The target was 2-amino-4-hydroxy-6-hydroxymethyldihydropteridine pyrophosphokinase, an enzyme of folate biosynthesis, and the binder was a 64-residue minibinder. All structures and binding outcomes here were computed, not measured.

Target sequence: MKPVAAYLSLGSNLGDRESNIAQATMGLSINFDILDIESSSYYETEPLYNLDQPYFLNSVVKCTTTLKPFELLDVIKRVEKMLGRSEVREKNAPRIIDIDILFHGDSVLETNELMIPHPMLGMRKFVLIPFAELEPDFKIPHSIITINDLLDHCIDTSIVTSHRMETQA

Starting design: MLAIMLAALKKFLPAGDADVKIEATPNMVKVVIKYKDGWVLIVYYYPDKKGRPKFKSRRYPEKR

Predicted complex (target, then binder):
């Protein structure tokens, strides 16, 4: 398969969130068919009200891959499993790591197991903001709509801020 | 950087699947993975100017 650009969303709200995202990114990078990973900054989503809820930490990564969409999904699922036994199907466990496929070349897939482009992309500032950091002018497949256009029209009111360890000290 | 890469290698590349060599400097980690079929992946891990993770990869063969 010829190499294509793929874009992934990574998120964590349990444990050492920064380490979880870093290890997931490294797990992807040591796959023979996933090359040249570039990561956005990490972003934190703050609640609009005072809750003792864990904040999410999110990033977007761009890579080059020769994997087909379902092959990439299989790699992602393995990385998620190896980082955290997400055997908990009950309400009591946030996820150590979530990895979603946003884009895979010009692919458009609508199956029960995988939807590309990601169906919630246009409604999630915690994805759009880090994506726009990497590629603000990236065009949606078969469209003139860019990531910046999606961000400008996004109705998500979540507060998303860049994450710095030193800003908390 | 090295500690996180070592943790990832232990999790994602079990012993016996490949020969792995790691070189680390203060600014970069280089990982050479030699698979049993003779294919090689080299990963250079380093932060960019803003501290963002960057992974440059070389693989042999480059094409199949």
């Amino acid at each position: 398969m010829k190499p294509v650009a793929a874009y992934l969303s990574l998120g964590s709200n349990l444990g050492d969130r920064e380490s979880n995202i870093a290890q997931a990114t490294m797990g992807l990078s040591i796959n023979f068919d996933i090359l040249d990973i570039e990561s956005s900054s990490y972003y934190e989503t703050e609640p609009l009200y005072n809750l003792d809820q864990p904040y999410f930490l999110n990033s977007v990564v761009k890579c080059t891959t020769t994997l087909k969409p379902f092959e990439l999904l299989d790699v992602i699922k393995r990385v998620e499993k190896m980082l955290g036994r997400s055997e908990v199907r009950e309400k009591n466990a946030p996820r150590i790591i979530d990895i979603d496929i946003l884009f895979h070349g010009d692919s458009v897939l609508e199956t029960n197991e995988l939807m590309i482009p990601h169906p919630m992309l246009g409604m999630r500032k915690f994805v759009l903001i880090p994506f726009a950091e990497l590629e603000p002018d990236f065009k949606i497949p078969h469209s003139i709509i860019t990531i910046n256009d999606l961000l400008d029209h996004c109705i998500d009111t979540s507060i998303v801020t860049s994450h710095r360890m030193e800003t908390q000290a | 950087m090295l500690a996180i890469m070592l943790a990832a290698l232990k999790k994602f590349l079990p012993a016996g699947d490949a020969d792995v060599k790691i070189e680390a400097t203060p600014n970069m980690v280089k990982v050479v993975i030699k698979y049993k079929d003779g294919w090689v992946l080299i990963v250079y891990y380093y932060p960019d100017k803003k501290g963002r993770p960057k992974f440059k990869s070389r693989r042999y063969p480059e094409k199949r």

The binder's first helix lay against the target helix carrying Q23, M26 and I30, with binder F12 reaching target G27, V79, M82 and L83. Binder L41, V43 and Y45, on the third strand, covered more of this surface. The fourth strand ran along a target strand, with backbone hydrogen bonds from binder P53 and F55 to target S39 and I37. Each variant was made from the best design so far, called the parent.

## Variant 1

The substitutions were F to Y at position 12 and S to G at position 57. Predicted affinity fell sharply. The binder could not be placed reliably, leaving no new contacts to inspect. Binder S57 had hydrogen-bonded to target D36, and a flexible glycine may have loosened that strand, though its effect was not isolated.

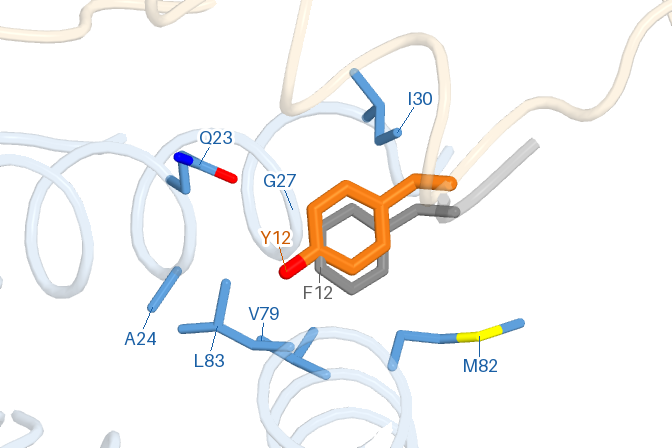
F to Y at position 12, with the old side chain gray, the new one orange, and target residues including G27, V79, M82 and L83 blue. Throughout, dashed lines are the polar contacts of just the one model drawn; a bond that most other predictions lack is treated as absent in the text.

## Variant 2

With F to W at position 55 and S to L at position 57, the modelled interface deteriorated greatly. Binder W55 kept the phenylalanine's packing partners, but the pose shifted and the backbone bonds to target I37 and S39 disappeared. Binder L57 lay against target S29 and D36 without the serine's hydrogen bonds. Disrupted strand pairing was a plausible cause.

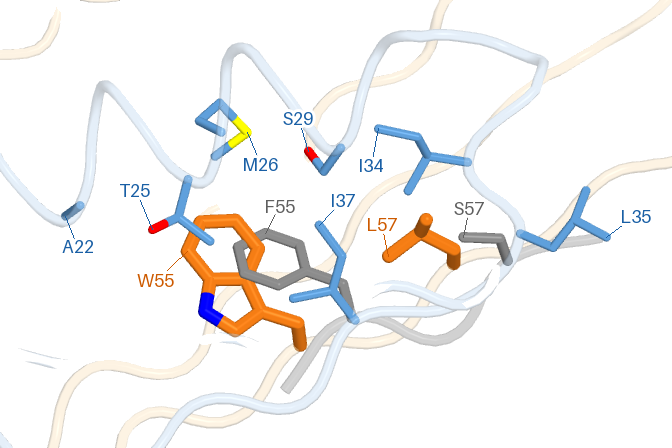
F to W at position 55 and S to L at position 57, with target T25, M26, S29 and I37.

## Variant 3

F to Y at position 12 was combined with F to M at position 55, and predicted binding was essentially unchanged. In a shifted pose, binder Y12 touched target G27, I30 and M82. Binder M55 packed against target A22, T25 and M26, its backbone pairing with S39 instead of I37. Both residues seemed tolerable together, but the parent was kept.

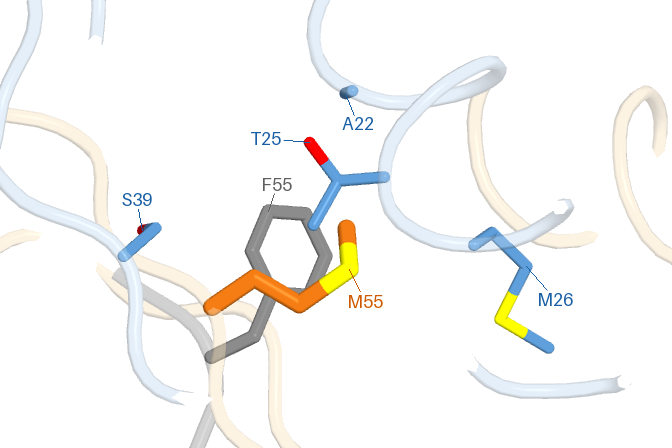
F to M at position 55 near target A22, T25, M26 and S39, with the old binder overlaid on the new pose.

## Variant 4

This variant carried L to A at position 13 and K to R at position 56. It was predicted to bind more tightly and became the parent. In the loop after the helix, binder A13 gave up the leucine's contact with target I30. On the fourth strand, where the lysine had only grazed target D36, binder R56 formed a salt bridge with target E38. The pose also shifted, bringing binder M1 onto target M165. The gain could have come from the charge pair, the repositioning or both.

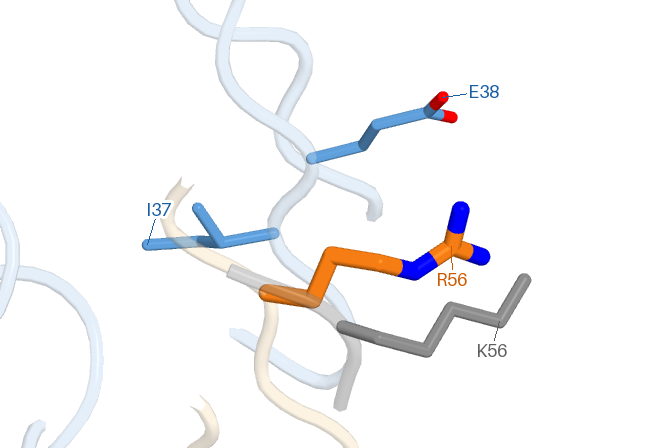
K to R at position 56 near target I37 and E38, with the old binder overlaid on the new pose.

## Variant 5

F to W at position 55 and R to K at position 56 left predicted affinity about level. Binder W55 kept the parent's backbone pairing with target S39 and added a hydrogen bond to target S29. Binder K56 lost the salt bridge to target E38. These effects may have cancelled, or both may have been small.

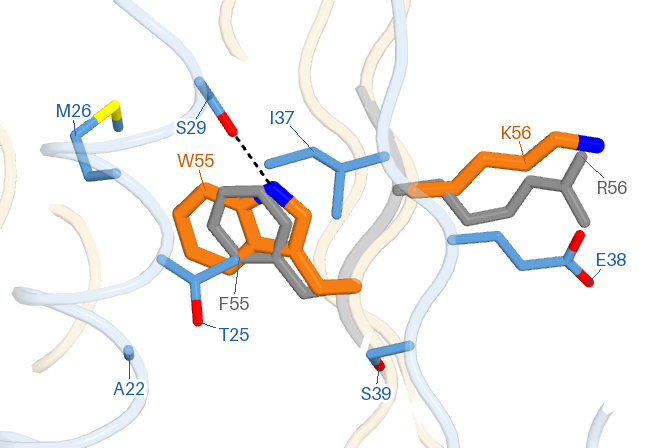
F to W at position 55 and R to K at position 56, with target M26, S29, E38 and S39.

## Variant 6

After F to L at position 12 and W to F at position 39, predicted binding was greatly reduced. Binder F12 had spanned target Q23, G27, I30, V79, M82 and L83, whereas leucine reached only G27 and M82. On the third strand, binder F39 gained contact with target F32. The pose shifted and binder Y45 lost its hydrogen bond to target E18, so the damage may have extended beyond local packing.

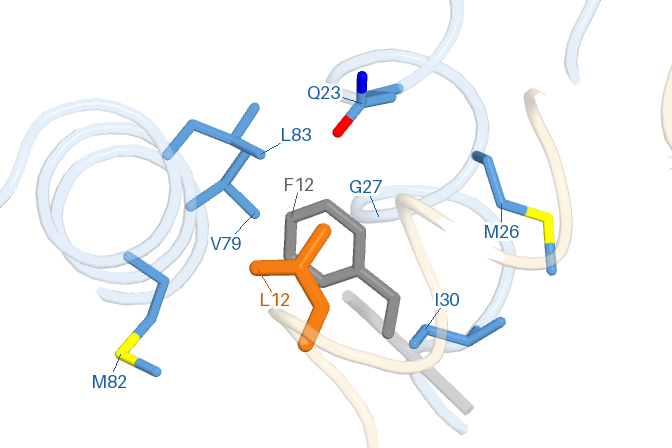
F to L at position 12, with target G27, V79, M82 and L83.

## Variant 7

Y to E at position 45 came with K to E at position 54. Predicted affinity decreased steeply, and no dependable pose emerged. In the parent, binder Y45 had hydrogen-bonded to target E18, and binder K54 had formed a salt bridge with target E133. Placing glutamates opposite both acidic residues probably turned attraction into repulsion.

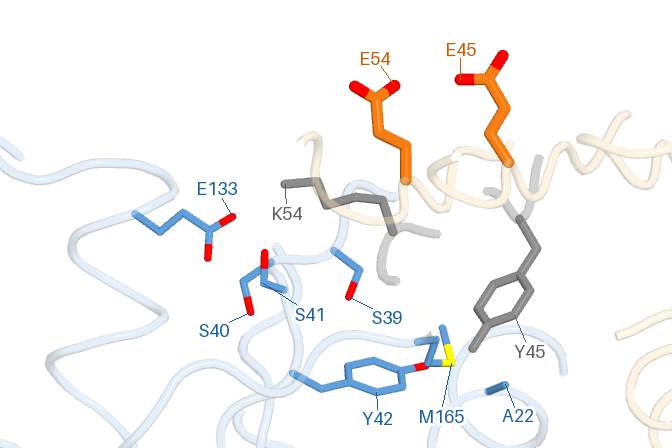
Y to E at position 45 and K to E at position 54, with target A22, S41, E133 and M165.

## Variant 8

The variant with L to V at position 41 and S to K at position 57 was predicted to bind more weakly. Binder V41 touched target F32 instead of I30. Binder K57 bonded to the backbone of target S29, N31 and I34, but lost the serine's pairing with target I37 as the pose moved. The new bonds apparently did not make up for what was lost.

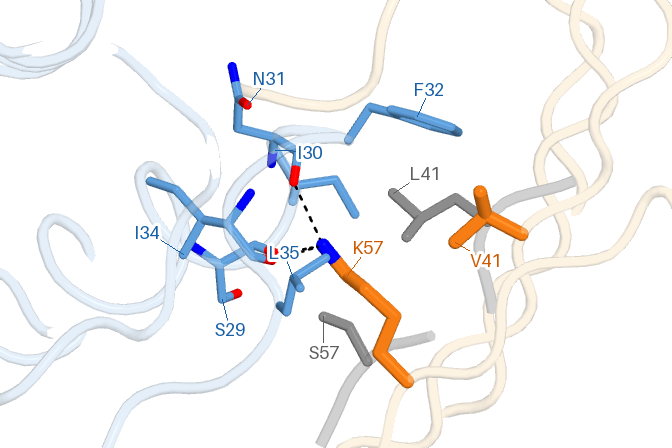
L to V at position 41 and S to K at position 57 near target S29, I30, F32 and I34, with the old binder overlaid on the new pose.

## Variant 9

The substitutions were K to R at position 11 and K to R at position 34. Predicted affinity rose, and both were carried forward. On the helix, binder R11 kept the lysine's hydrogen bond to the backbone of target M82, while adding packing there and a bond to target Q23. Arginine's broad guanidinium group can bridge such partners. Binder position 34 made no lasting target contact either way, making position 11 the likelier, though unproven, contributor.

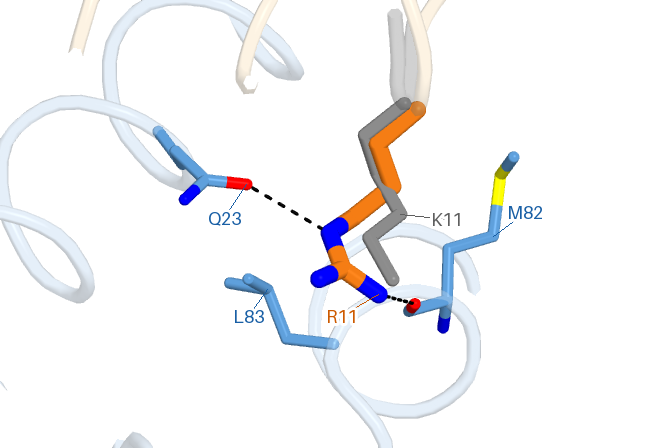
K to R at position 11, with target Q23, M82 and L83.

## Variant 10

With A to I at position 8 and R to K at position 11, the modelled interface deteriorated severely. Binder K11 still touched target Q23 and M82 but no longer hydrogen-bonded to them. Binder I8 added target A22 to the alanine's contacts, while binder L9 lost target M26 and binder F12 lost target V79. Extra bulk beneath the helix may have disturbed its seating.

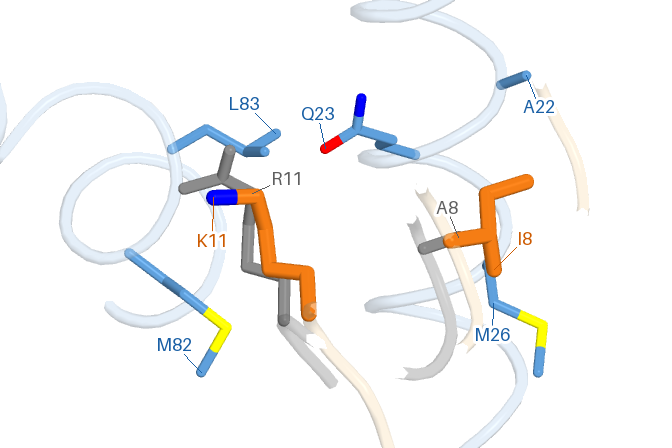
A to I at position 8 and R to K at position 11, with target A22, Q23, M26 and M82.

## Variant 11

F to V at position 12 and P to L at position 53 left predicted binding roughly unchanged. Binder V12 reached only target M26 and M82, and binder L53 kept target Y42 and M165 while losing E18 and H163. New bonds from binder Y45 to target Y42 and binder R52 to target E133 may have compensated. An aromatic ring at position 12 was dispensable in this setting.

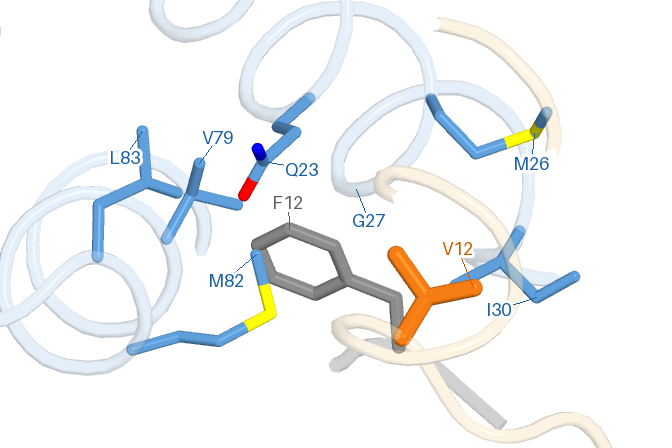
F to V at position 12, with target M26, V79, M82 and L83.

## Variant 12

V to T at position 32 was paired with R to K at position 56, and predicted affinity held about steady. Binder position 32, on the second strand, had no persistent target contact before or after. In this parent, binder R56 merely brushed target I37, as did the lysine, so there was apparently little to lose.

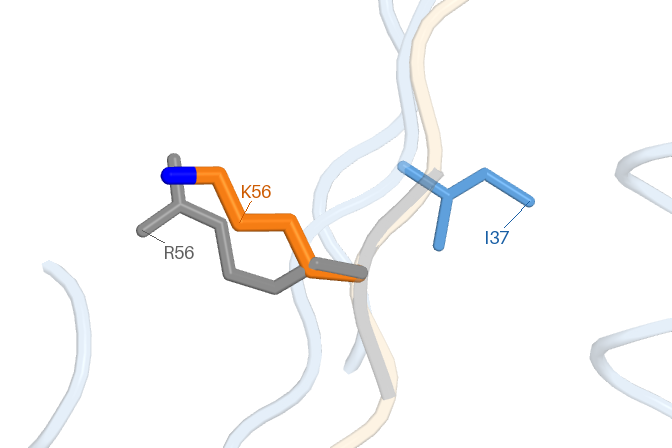
R to K at position 56, with target I37.

## Variant 13

Following A to V at position 7 and L to M at position 41, predicted affinity decreased. Binder V7 made fuller contact with target Q23 than alanine had, and binder M41 added target S29 while retaining I30. The contacts did not explain the decline.

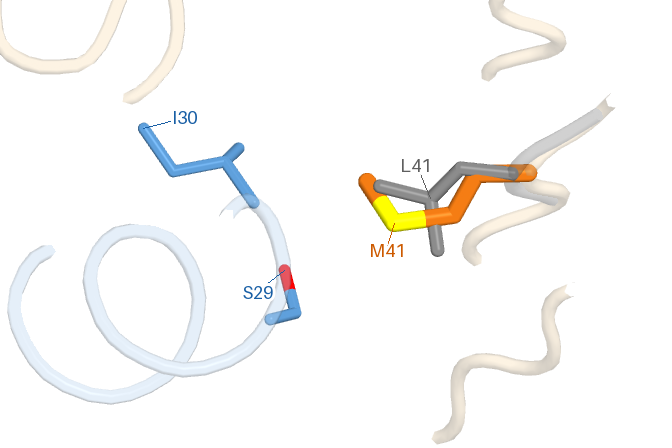
L to M at position 41, with target S29 and I30.

## Variant 14

This variant introduced R to P at position 11 and P to L at position 47. Predicted binding stayed about the same. Binder P11 lost the arginine's hydrogen bonds, and binder L47 lost the proline's contact with target M165. Binder F12 traded target Q23 and V79 for M26 and I30. Since proline also tends to disrupt helices, this tolerance had no clear explanation.

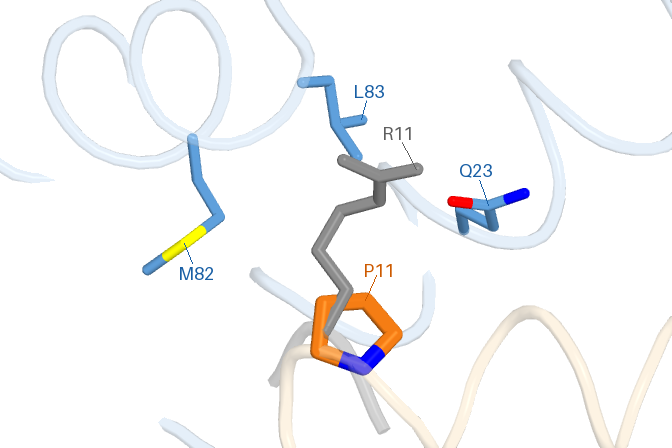
R to P at position 11, with target Q23, M82 and L83.

## Variant 15

With A to L at position 15 and Y to R at position 45, the design was predicted to bind far more weakly. Binder position 15, in a loop, remained without a stable target contact. Binder R45 formed a salt bridge with target E18 but lost the tyrosine's packing against target A22 and M165. Binder P47 and G51 also lost their hold on M165, suggesting that a complementary charge could not replace the ring.

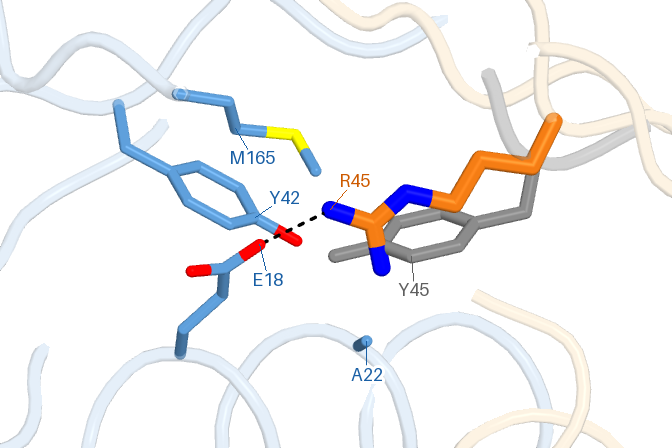
Y to R at position 45, with target E18, A22, Y42 and M165.

## Variant 16

A to L at position 13 came with P to A at position 47. The modelled interface improved, and this became the parent. The restored binder L13 only skimmed target I30, and binder A47 touched target M165 more lightly than proline had. Binder M5 gained target A22, while other contacts were lost. These small changes did not clearly account for the gain.

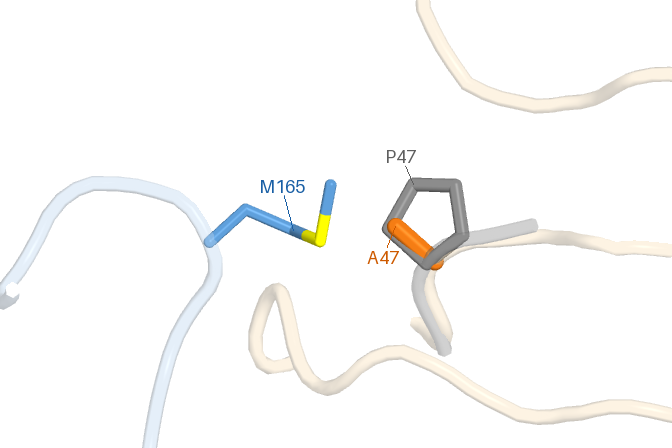
P to A at position 47, with target M165.

## Variant 17

The substitutions were F to Y at position 55 and R to M at position 56. Predicted affinity fell a long way. Binder Y55 kept the same packing partners, but its backbone paired with target I37 instead of S39. Binder M56 lost the arginine's contact with target E38 and only grazed D36. The strand seemed to have slipped back toward its starting alignment.

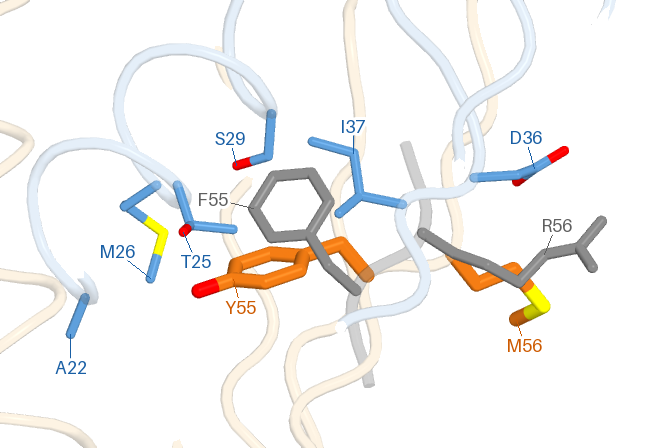
F to Y at position 55 and R to M at position 56 near target M26, S29, D36 and I37, with the old binder overlaid on the new pose.

## Variant 18

F to D at position 12 and L to F at position 41 greatly reduced predicted binding. Binder D12 touched only target I30, leaving the patch around V79, M82 and L83, and binder R11 lost its bond to target M82. Binder F41 kept the leucine's partners. A charged carboxylate beside that nonpolar patch was the likelier problem.

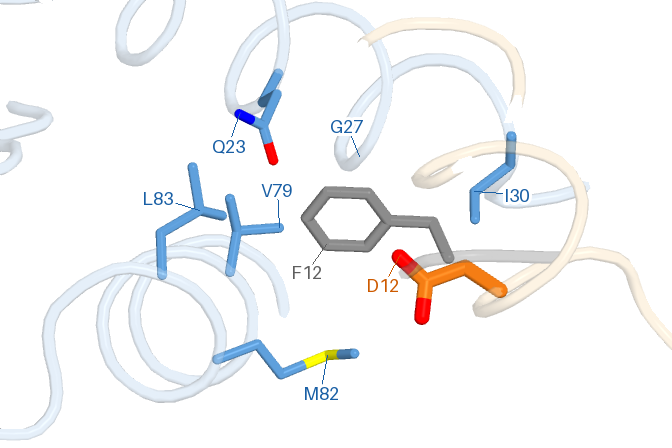
F to D at position 12, with target I30, V79, M82 and L83.

## The resulting design

Variant 16 was the best overall, with a confidently modelled interface and predicted binding far better than at the start. Its net substitutions were K to R at positions 11, 34 and 56, and P to A at position 47.

Final sequence: MLAIMLAALKRFLPAGDADVKIEATPNMVKVVIRYKDGWVLIVYYYADKKGRPKFRSRRYPEKR

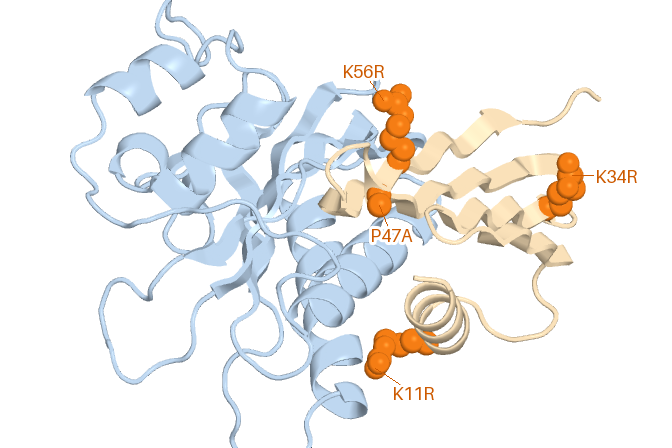
The whole final complex, with the target pale blue, the binder pale orange, and side chains that differ from the start as orange spheres.

## What the predictions favored

Substitutions always came in pairs, so preferences at single positions remained inferences. The predictions favored a binder strand paired with the target's, binder F55 opposite target S39 and binder S57 opposite target I37. Position 55 suited a large hydrophobic side chain against target T25 and M26, with methionine and tryptophan each tolerated in one setting. Basic residues at binder positions 54 and 56 complemented target E133 and E38, although returning R56 to lysine cost little.

On the binder helix, the favored arrangement had a small A8, an R11 bridging target Q23 and M82, and a hydrophobic residue at position 12 beside target M82. Neither R11 nor F12 was indispensable. On the third strand, it had binder L41 against target I30, and binder Y45 combining packing with a hydrogen bond to target E18.

The predictions argued against charge at binder position 45, acidic residues at 12 or 54, extra bulk at 8, and tyrosine at 55 together with methionine at 56. Every variant that replaced binder L41 or S57 was also predicted to bind more weakly.